# Fitting a nanobody to an OB domain-containing protein

The nanobody covered a patch of strands and loops on its target, an OB domain-containing protein. The patch mixed charged, polar and hydrophobic side chains with exposed backbone, and reached a helix at one edge. All structures and binding effects here were computed, and only experiments could confirm them.

Target sequence: MTDSKNSMKRLPAVEKQISTIDSKSDVRVRILGTVIGNDNNSIMIDDGSGKAEVLFESPIEYIKEGQFIRIITRILPTISGFRCQGECIQVLEDFDIKLYKDSRNIISR

Starting nanobody: QVQLVQSGGGLVQAGGSLRLSCAASVRIFDLNYMGWYRQAPGKQRELVADIFWSGFTLYADSGKGRFTISRDNAKNTVYLQMNRLKPEDTAVYYCHASENGNRDDLAWGQGTQVTVSS

Predicted complex (target, then binder):
Amino acid sequence: MTDSKNSMKRLPAVEKQISTIDSKSDVRVRILGTVIGNDNNSIMIDDGSGKAEVLFESPIEYIKEGQFIRIITRILPTISGFRCQGECIQVLEDFDIKLYKDSRNIISR
Amino acid sequence: QVQLVQSGGGLVQAGGSLRLSCAASVRIFDLNYMGWYRQAPGKQRELVADIFWSGFTLYADSGKGRFTISRDNAKNTVYLQMNRLKPEDTAVYYCHASENGNRDDLAWGQGTQVTVSS
């Protein structure tokens, strides 16, 4: 987990479920979920609320189907939805997954 | 509201082929993804295949290697080519689509029966 430090001049990535992304107001989001596909420059992620295709500048060959990951992505509006332009991707270890699930249970709706 | 109209399907012998079609009321390249689910009697609906805005395709294991999802942006239509059909492929097949990846915003076609006899 990367906490924001010294990023006072830019909006930080907001943690969102895919279903809650608002293409009109969200600029950068953080999505946590399971890899359901990795093809060329695209990573497909499913967070339970939805599925998203996240495009990166180059292939990320070490990411495999079934891994739990964190992606930071820009949200690029389209006429009816959005596209995801990936900035960072990280595979989460078992300890990180447990910490995430515990914090989500405390503050979940 | 995206509306999806399905065609194709029917009865076919094991080993045969069918092609399902799904026409969308909007430009399909504006959608985050489109795809197919199926539901056999007494079973839960399950994913068959998706095609995403970039053209990336995702297949469930049950049809991998036998089924091909494709699209024709000019006709706003997605296709499922099903080859080497087996009796266990018998189900109602549903087209679906989402504009933004949101699972709750899924639009659904009316369903089409596929029956594979042995």

Residues are numbered sequentially along each chain, not by an antibody scheme. Each trial mutated the template, meaning the best nanobody so far, and was compared with it.

## 1. Serine in place of Gly101

The nanobody's Gly101, in CDR3, made a backbone-to-backbone hydrogen bond with target Lys51. With serine in its place, computed binding fell sharply. No reliable bound arrangement emerged, so the cause is uncertain, but the close backbone approach may have left no room for a side chain.

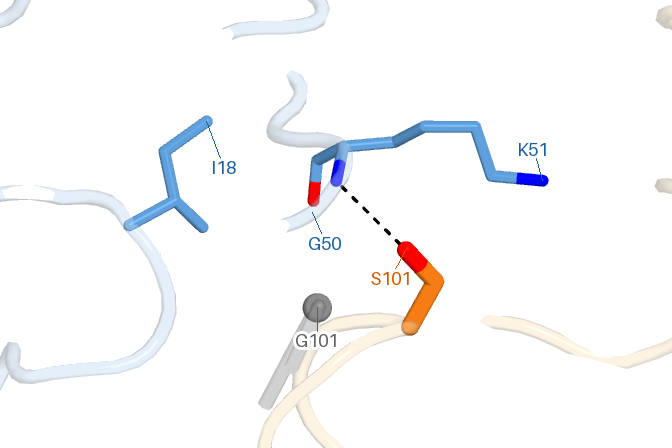
Serine (orange, new) in place of Gly101 (gray, old), with target Ile18, Gly50 and Lys51 in blue. In every panel, a dashed line is a polar contact in that particular model; some don't hold up in repeat predictions, and the text doesn't count them.

## 2. Glutamate in place of Tyr33, serine in place of Asn100

Before these mutations, Tyr33 in CDR1 rested against target Lys51, and Asn100 in CDR3 against target Phe82. The calculation strongly disfavored the pair and could not place the nanobody with confidence. Losing the aromatic ring beside the lysine may have hurt, though neither mutation was tested alone.

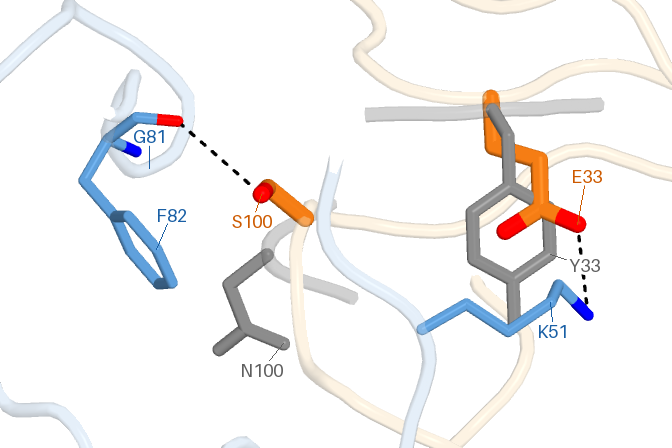
Glutamate in place of Tyr33 and serine in place of Asn100, with target Lys51, Gly81 and Phe82.

## 3. Tyrosine in place of Arg103

Arg103 in CDR3 hydrogen-bonded to the backbone of target Gly48 and paired its own backbone with that of Ser49. Computed binding went up with tyrosine, and this design became the template.

Tyr103 kept the backbone pairing, hydrogen-bonded to target Asp46, and lay against Asp46 and the stretch from Gly48 to Lys51. Glycines leave a loop's backbone exposed, which probably gave the flat ring a good surface to rest on.

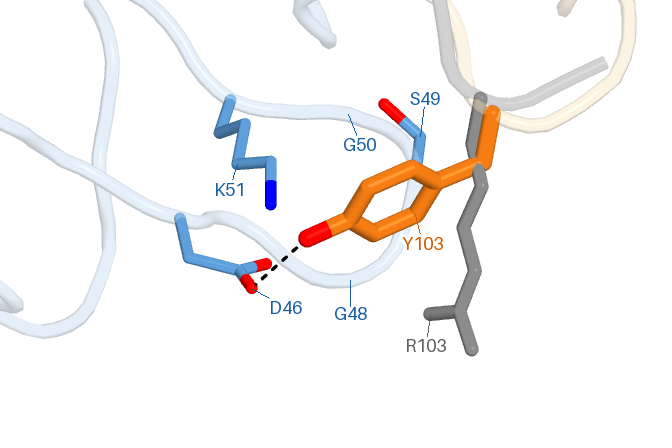
Tyrosine in place of Arg103, with target Asp46 and Gly48 through Lys51.

## 4. Phenylalanine in place of Tyr103

This mutation removed the hydroxyl from Tyr103, which covered the target's glycine-rich loop and bonded to Asp46. Computed binding was essentially unchanged, and tyrosine stayed. Phenylalanine lost the Asp46 bond but preserved the packing and backbone pairing, while the nanobody's Trp53 gained a hydrogen bond to target Glu53. The ring seemed to matter more than its hydroxyl.

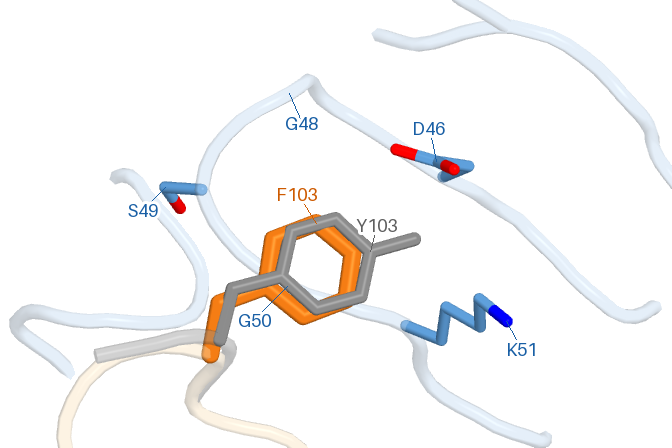
Phenylalanine in place of Tyr103, with target Asp46 and Gly48 through Lys51.

## 5. Glutamine in place of Tyr103

A flexible amide replaced the ring that lay along target Gly48 to Lys51. Computed binding dropped steeply. Gln103 only grazed target Ser19, Gly48 and Ser49. Elsewhere, the nanobody's Leu58 left target Ile36, although its Glu99 reached target Gly81. Hydrogen-bonding capacity was apparently no substitute for a broad, flat face.

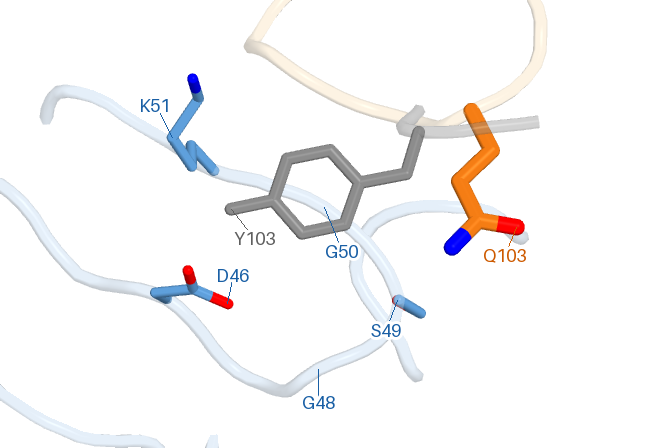
Glutamine in place of Tyr103, with target Asp46 and Gly48 through Lys51.

## 6. Alanine in place of Leu58

Leu58 in CDR2 made a hydrophobic contact with target Ile36. Trimming it to alanine was disfavored by the calculation. Ala58 had no lasting contact with the target, presumably because a methyl group could not span the gap.

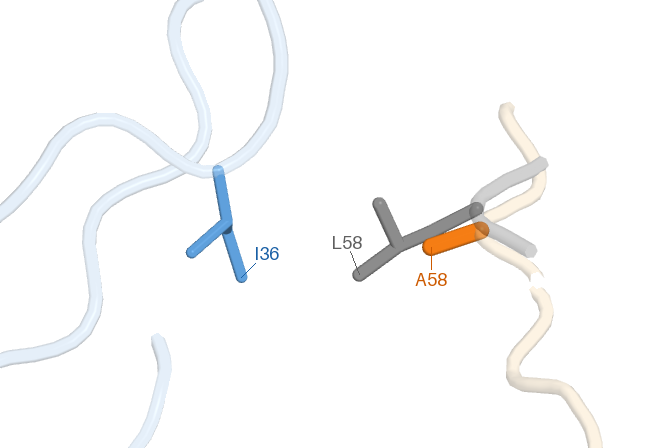
Alanine in place of Leu58, with target Ile36.

## 7. Threonine in place of Tyr103, arginine in place of Asp104

Tyr103 covered the target's glycine-rich loop, whereas its neighbor Asp104 had no consistent partner. Together, the mutations lowered computed binding.

Thr103 merely brushed target Ser19, Ser49 and Gly50, Arg104 found no stable contact, and the nanobody's Asn102 lost target Ser19. Contacts gained elsewhere, including a bond from Tyr33 to the backbone of target Lys51, did not compensate. The missing ring was the likelier cause, though this trial did not separate the two.

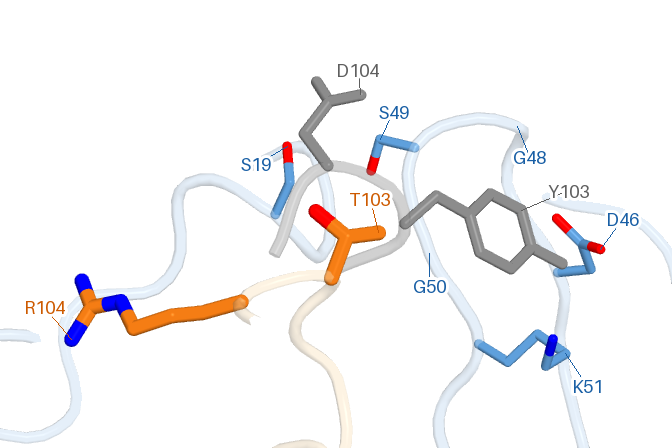
Threonine in place of Tyr103 and arginine in place of Asp104, with target Ser19, Asp46 and Gly48 through Lys51.

## 8. Asparagine in place of Leu58, proline in place of Tyr103

Leu58 touched target Ile36, and Tyr103 held the loop around target Ser49 through both ring and backbone. The combination was heavily disfavored by the calculation, with no dependable model of the complex. Proline lacks a backbone amide hydrogen and restricts loop shape, while asparagine is a poor partner for isoleucine, so either could have contributed.

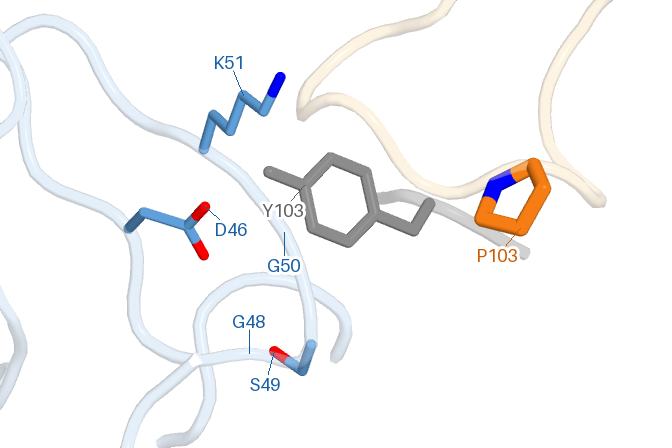
Proline in place of Tyr103, with target Asp46 and Gly48 through Lys51.

## 9. Asparagine in place of Phe56

Phe56 in CDR2 sat against target Gly37, Asp39 and Met44. The calculation favored asparagine, which joined Tyr103 in the template.

Asn56 still touched target Asp39 and Met44, and added hydrogen bonds to Asn40, Ser42, Glu53 and the backbone of Asp39. The nanobody's Trp53 also gained a bond to target Glu53. This largely polar corner probably suited an amide, which can donate and accept hydrogen bonds, better than a nonpolar ring.

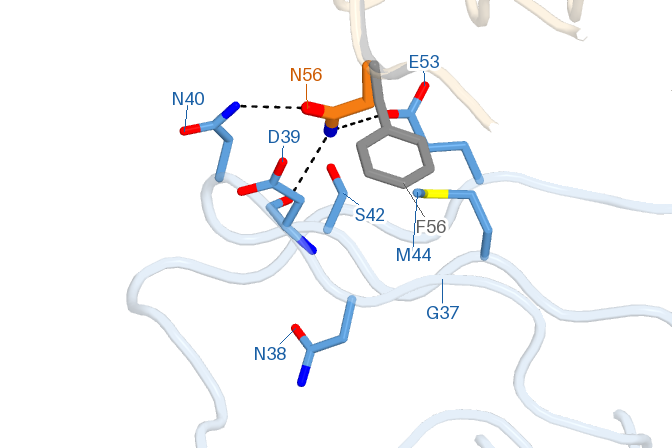
Asparagine in place of Phe56, with target Gly37 through Asn40, Ser42, Met44 and Glu53.

## 10. Isoleucine in place of Leu58

In the new template, Leu58 touched both Ile36 and Met44 of the target. Its isomer left computed binding about level, so leucine was retained. Ile58 contacted only Ile36, suggesting that a similarly sized hydrophobic group reaching that residue was enough.

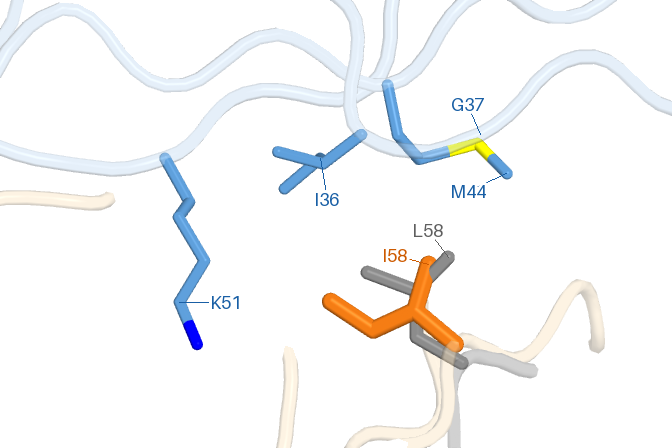
Isoleucine in place of Leu58, with target Ile36, Gly37, Met44 and Lys51.

## 11. Tryptophan in place of Asp50

Asp50 in CDR2 formed a salt bridge with target Lys51. Computed binding went down when tryptophan replaced it. The indole leaned on the lysine, and the nanobody's Tyr103 gained a hydrogen bond to it, but these apparently did not repay the loss of charge pairing.

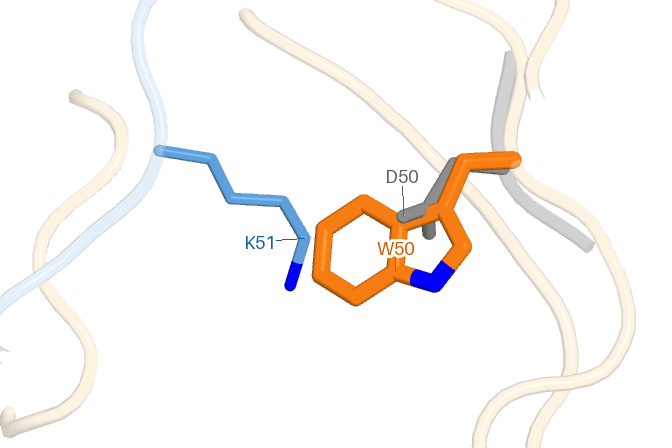
Tryptophan in place of Asp50, with target Lys51.

## 12. Phenylalanine in place of Leu31, glutamine in place of Asn32

Both CDR1 residues made only glancing contacts, Leu31 with target Arg83 and Asn32 with target Lys51, Ala52 and Glu53. Computed binding rose, and both mutations were carried into the template.

Phe31 just skimmed target Ser80, but Gln32 settled against Ala52 and hydrogen-bonded to the backbones of Glu53 and Phe82. The nanobody's Asp30 gained contacts with target Thr78 and Ile79, and its Phe52 with target Ala52, while Trp53 lost a bond to target Glu53. Glutamine's extra reach is a plausible explanation, but the credit belongs to the pair.

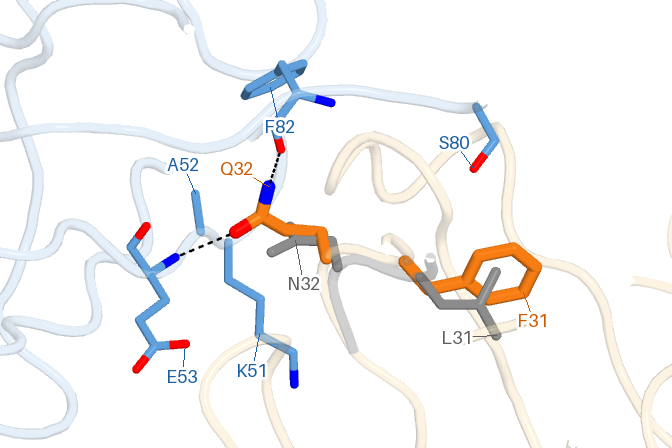
Phenylalanine in place of Leu31 and glutamine in place of Asn32, with target Lys51 through Glu53, Ser80 and Phe82.

## 13. Lysine in place of Tyr33

Tyr33 lay against target Lys51. Putting a lysine there sent computed binding far down. Lys33 still touched that residue, but the nanobody's Trp53 lost its backbone-mediated hydrogen bonds with target Glu53. Like charges may have repelled. Since the design containing Glu33 also fared badly, the position may need the ring itself.

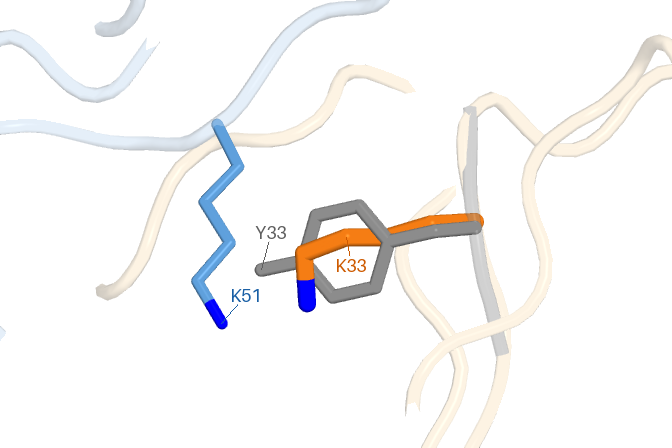
Lysine in place of Tyr33, with target Lys51.

## 14. Glutamate in place of Leu58, phenylalanine in place of Tyr103

Leu58 rested on target Ile36 and Met44, and Tyr103 on Asp46 and the glycine-rich loop. This pair was strongly disfavored by the calculation.

The nanobody shifted, neither new residue held a contact, and its Asp30 and Gln32 lost contacts too. Phe103 had been tolerated in an earlier template, so suspicion fell mainly on placing a charged glutamate against a hydrophobic patch.

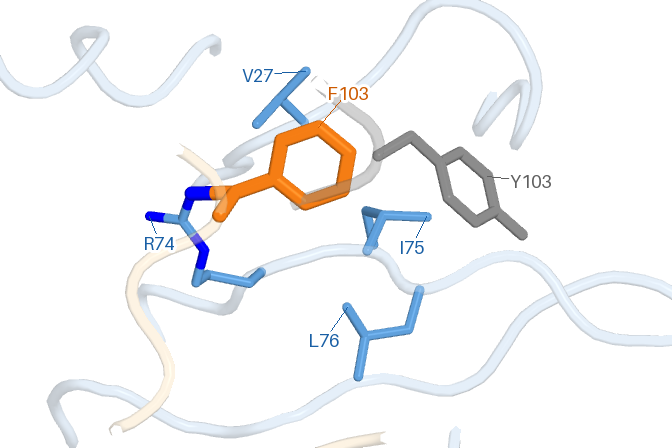
Phenylalanine in place of Tyr103, with the template overlaid on the new pose and target Val27, Arg74, Ile75 and Leu76 drawn.

## 15. Phenylalanine in place of Asn56, serine in place of Asn100

Asn56 hydrogen-bonded to target Asp39, Asn40, Ser42 and Glu53, while Asn100 by now only grazed target Ile18 and Phe82. Computed binding declined.

Phe56 returned to target Gly37, Asp39 and Met44 without those bonds, and Ser100 remained as peripheral as the asparagine. Among other changes, the nanobody's Asp30 lost its bond to target Ile79 and gained a salt bridge to Arg83. Read alongside trial 9, the result probably reflected the lost polar network at position 56.

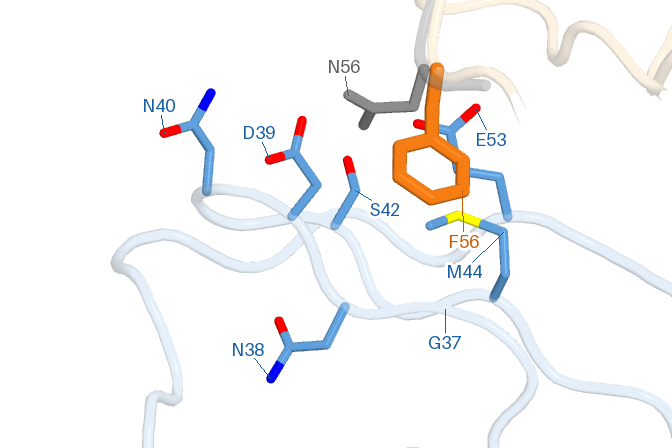
Phenylalanine in place of Asn56, with target Gly37 through Asn40, Ser42, Met44 and Glu53.

## 16. Threonine in place of Tyr103

This time threonine was the only mutation, replacing the ring on target Asp46 and Gly48 to Lys51. The result was a large fall in computed binding. The nanobody moved, Thr103 scarcely reached target Ser19, and CDR1 lost contacts with target Thr78, Ile79 and Ala52. The ring therefore seemed to help position the whole binder.

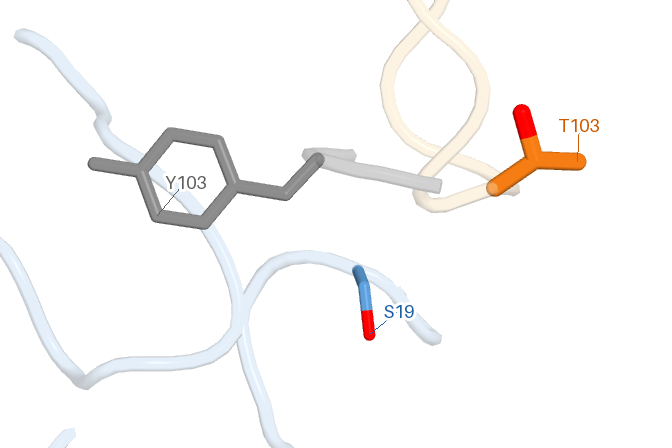
Threonine in place of Tyr103, with the template overlaid on the new pose and target Ser19 drawn.

## 17. Glutamine in place of Asp104

Asp104 had no persistent contact with the target. The calculation was indifferent to glutamine there, and the template stood. Gln104 was equally unengaged, which probably explains why removing the charge mattered so little.

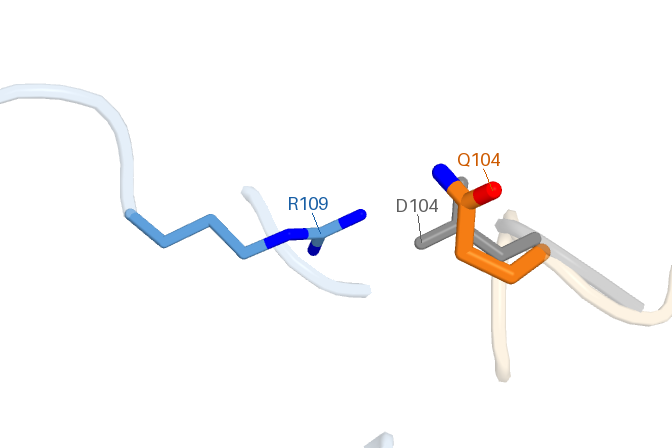
Glutamine in place of Asp104, with target Arg109.

## 18. Asparagine in place of Asp30, aspartate in place of Trp53

Asp30 hydrogen-bonded to the target loop from Thr78 to Ser80. Trp53 lay across target Glu53, Leu55 and Arg83 and also bonded to Glu53. Changing both reduced computed binding.

Asn30 kept only faint contact with target Ile79 and Ser80. Asp53 formed a salt bridge with target Arg83 but gave up the ring's packing, and the nanobody's Gln32 and Phe52 lost contacts. The new charge pair apparently could not offset these losses, though each mutation's share is unknown.

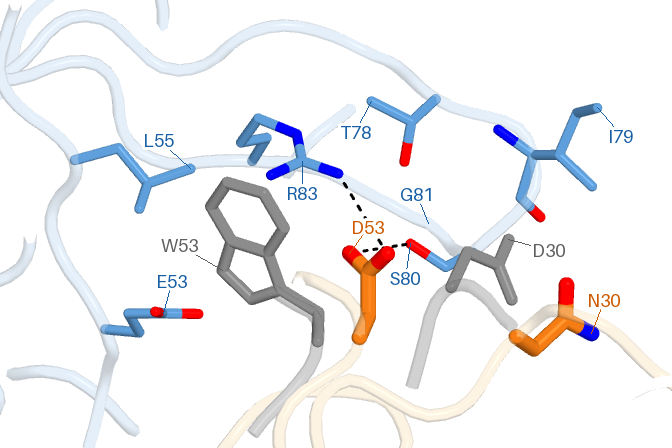
Asparagine in place of Asp30 and aspartate in place of Trp53, with target Glu53, Leu55, Thr78 through Gly81 and Arg83.

## 19. Phenylalanine in place of Trp53

A smaller ring replaced the indole resting on target Glu53, Leu55 and Arg83. Computed binding hardly moved, and tryptophan stayed. Phe53 covered the same residues without the hydrogen bonds to Glu53, suggesting that packing was this position's main contribution.

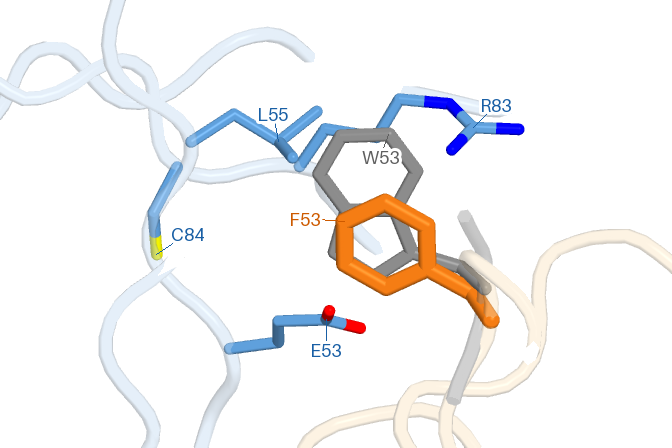
Phenylalanine in place of Trp53, with target Glu53, Leu55, Arg83 and Cys84.

## The final design and what the target wants

The best design came from trial 12, carrying Phe31, Gln32, Asn56 and Tyr103. Its computed binding was far above that of the starting nanobody, and its interface was predicted with confidence.

Final nanobody: QVQLVQSGGGLVQAGGSLRLSCAASVRIFDFQYMGWYRQAPGKQRELVADIFWSGNTLYADSGKGRFTISRDNAKNTVYLQMNRLKPEDTAVYYCHASENGNYDDLAWGQGTQVTVSS

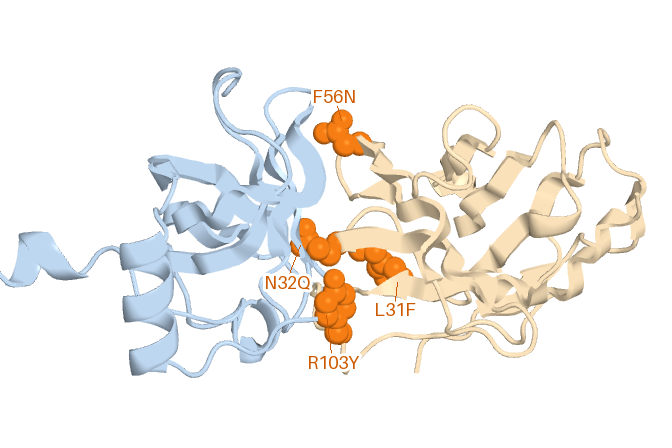
The final complex, with the target pale blue, the nanobody pale orange and side chains that differ from the start as orange spheres.

The predictions favored an aromatic ring at nanobody position 103, lying on the target's glycine-rich loop, and a small hydrogen-bonding amide at 56, facing target Asn40, Ser42 and Glu53. Beside it, position 58 did best with leucine or isoleucine against target Ile36. Around target Lys51, they favored keeping the nanobody's Asp50 for charge pairing, Tyr33 for packing and Gly101 for a close backbone bond. Phe31 and Gln32 were favored together, with glutamine reaching the target's backbone. Either tryptophan or phenylalanine served at 53, while the case for keeping Asp30 rested on its contacts and a double mutation.

The calculations argued against nonaromatic residues at 103, a very small or polar residue at 58, lysine at 33, serine at 101, and trading the salt bridge at 50 for bulk. Overall, they favored rings where this target offered a surface to lie on, and polar groups where it offered partners within reach.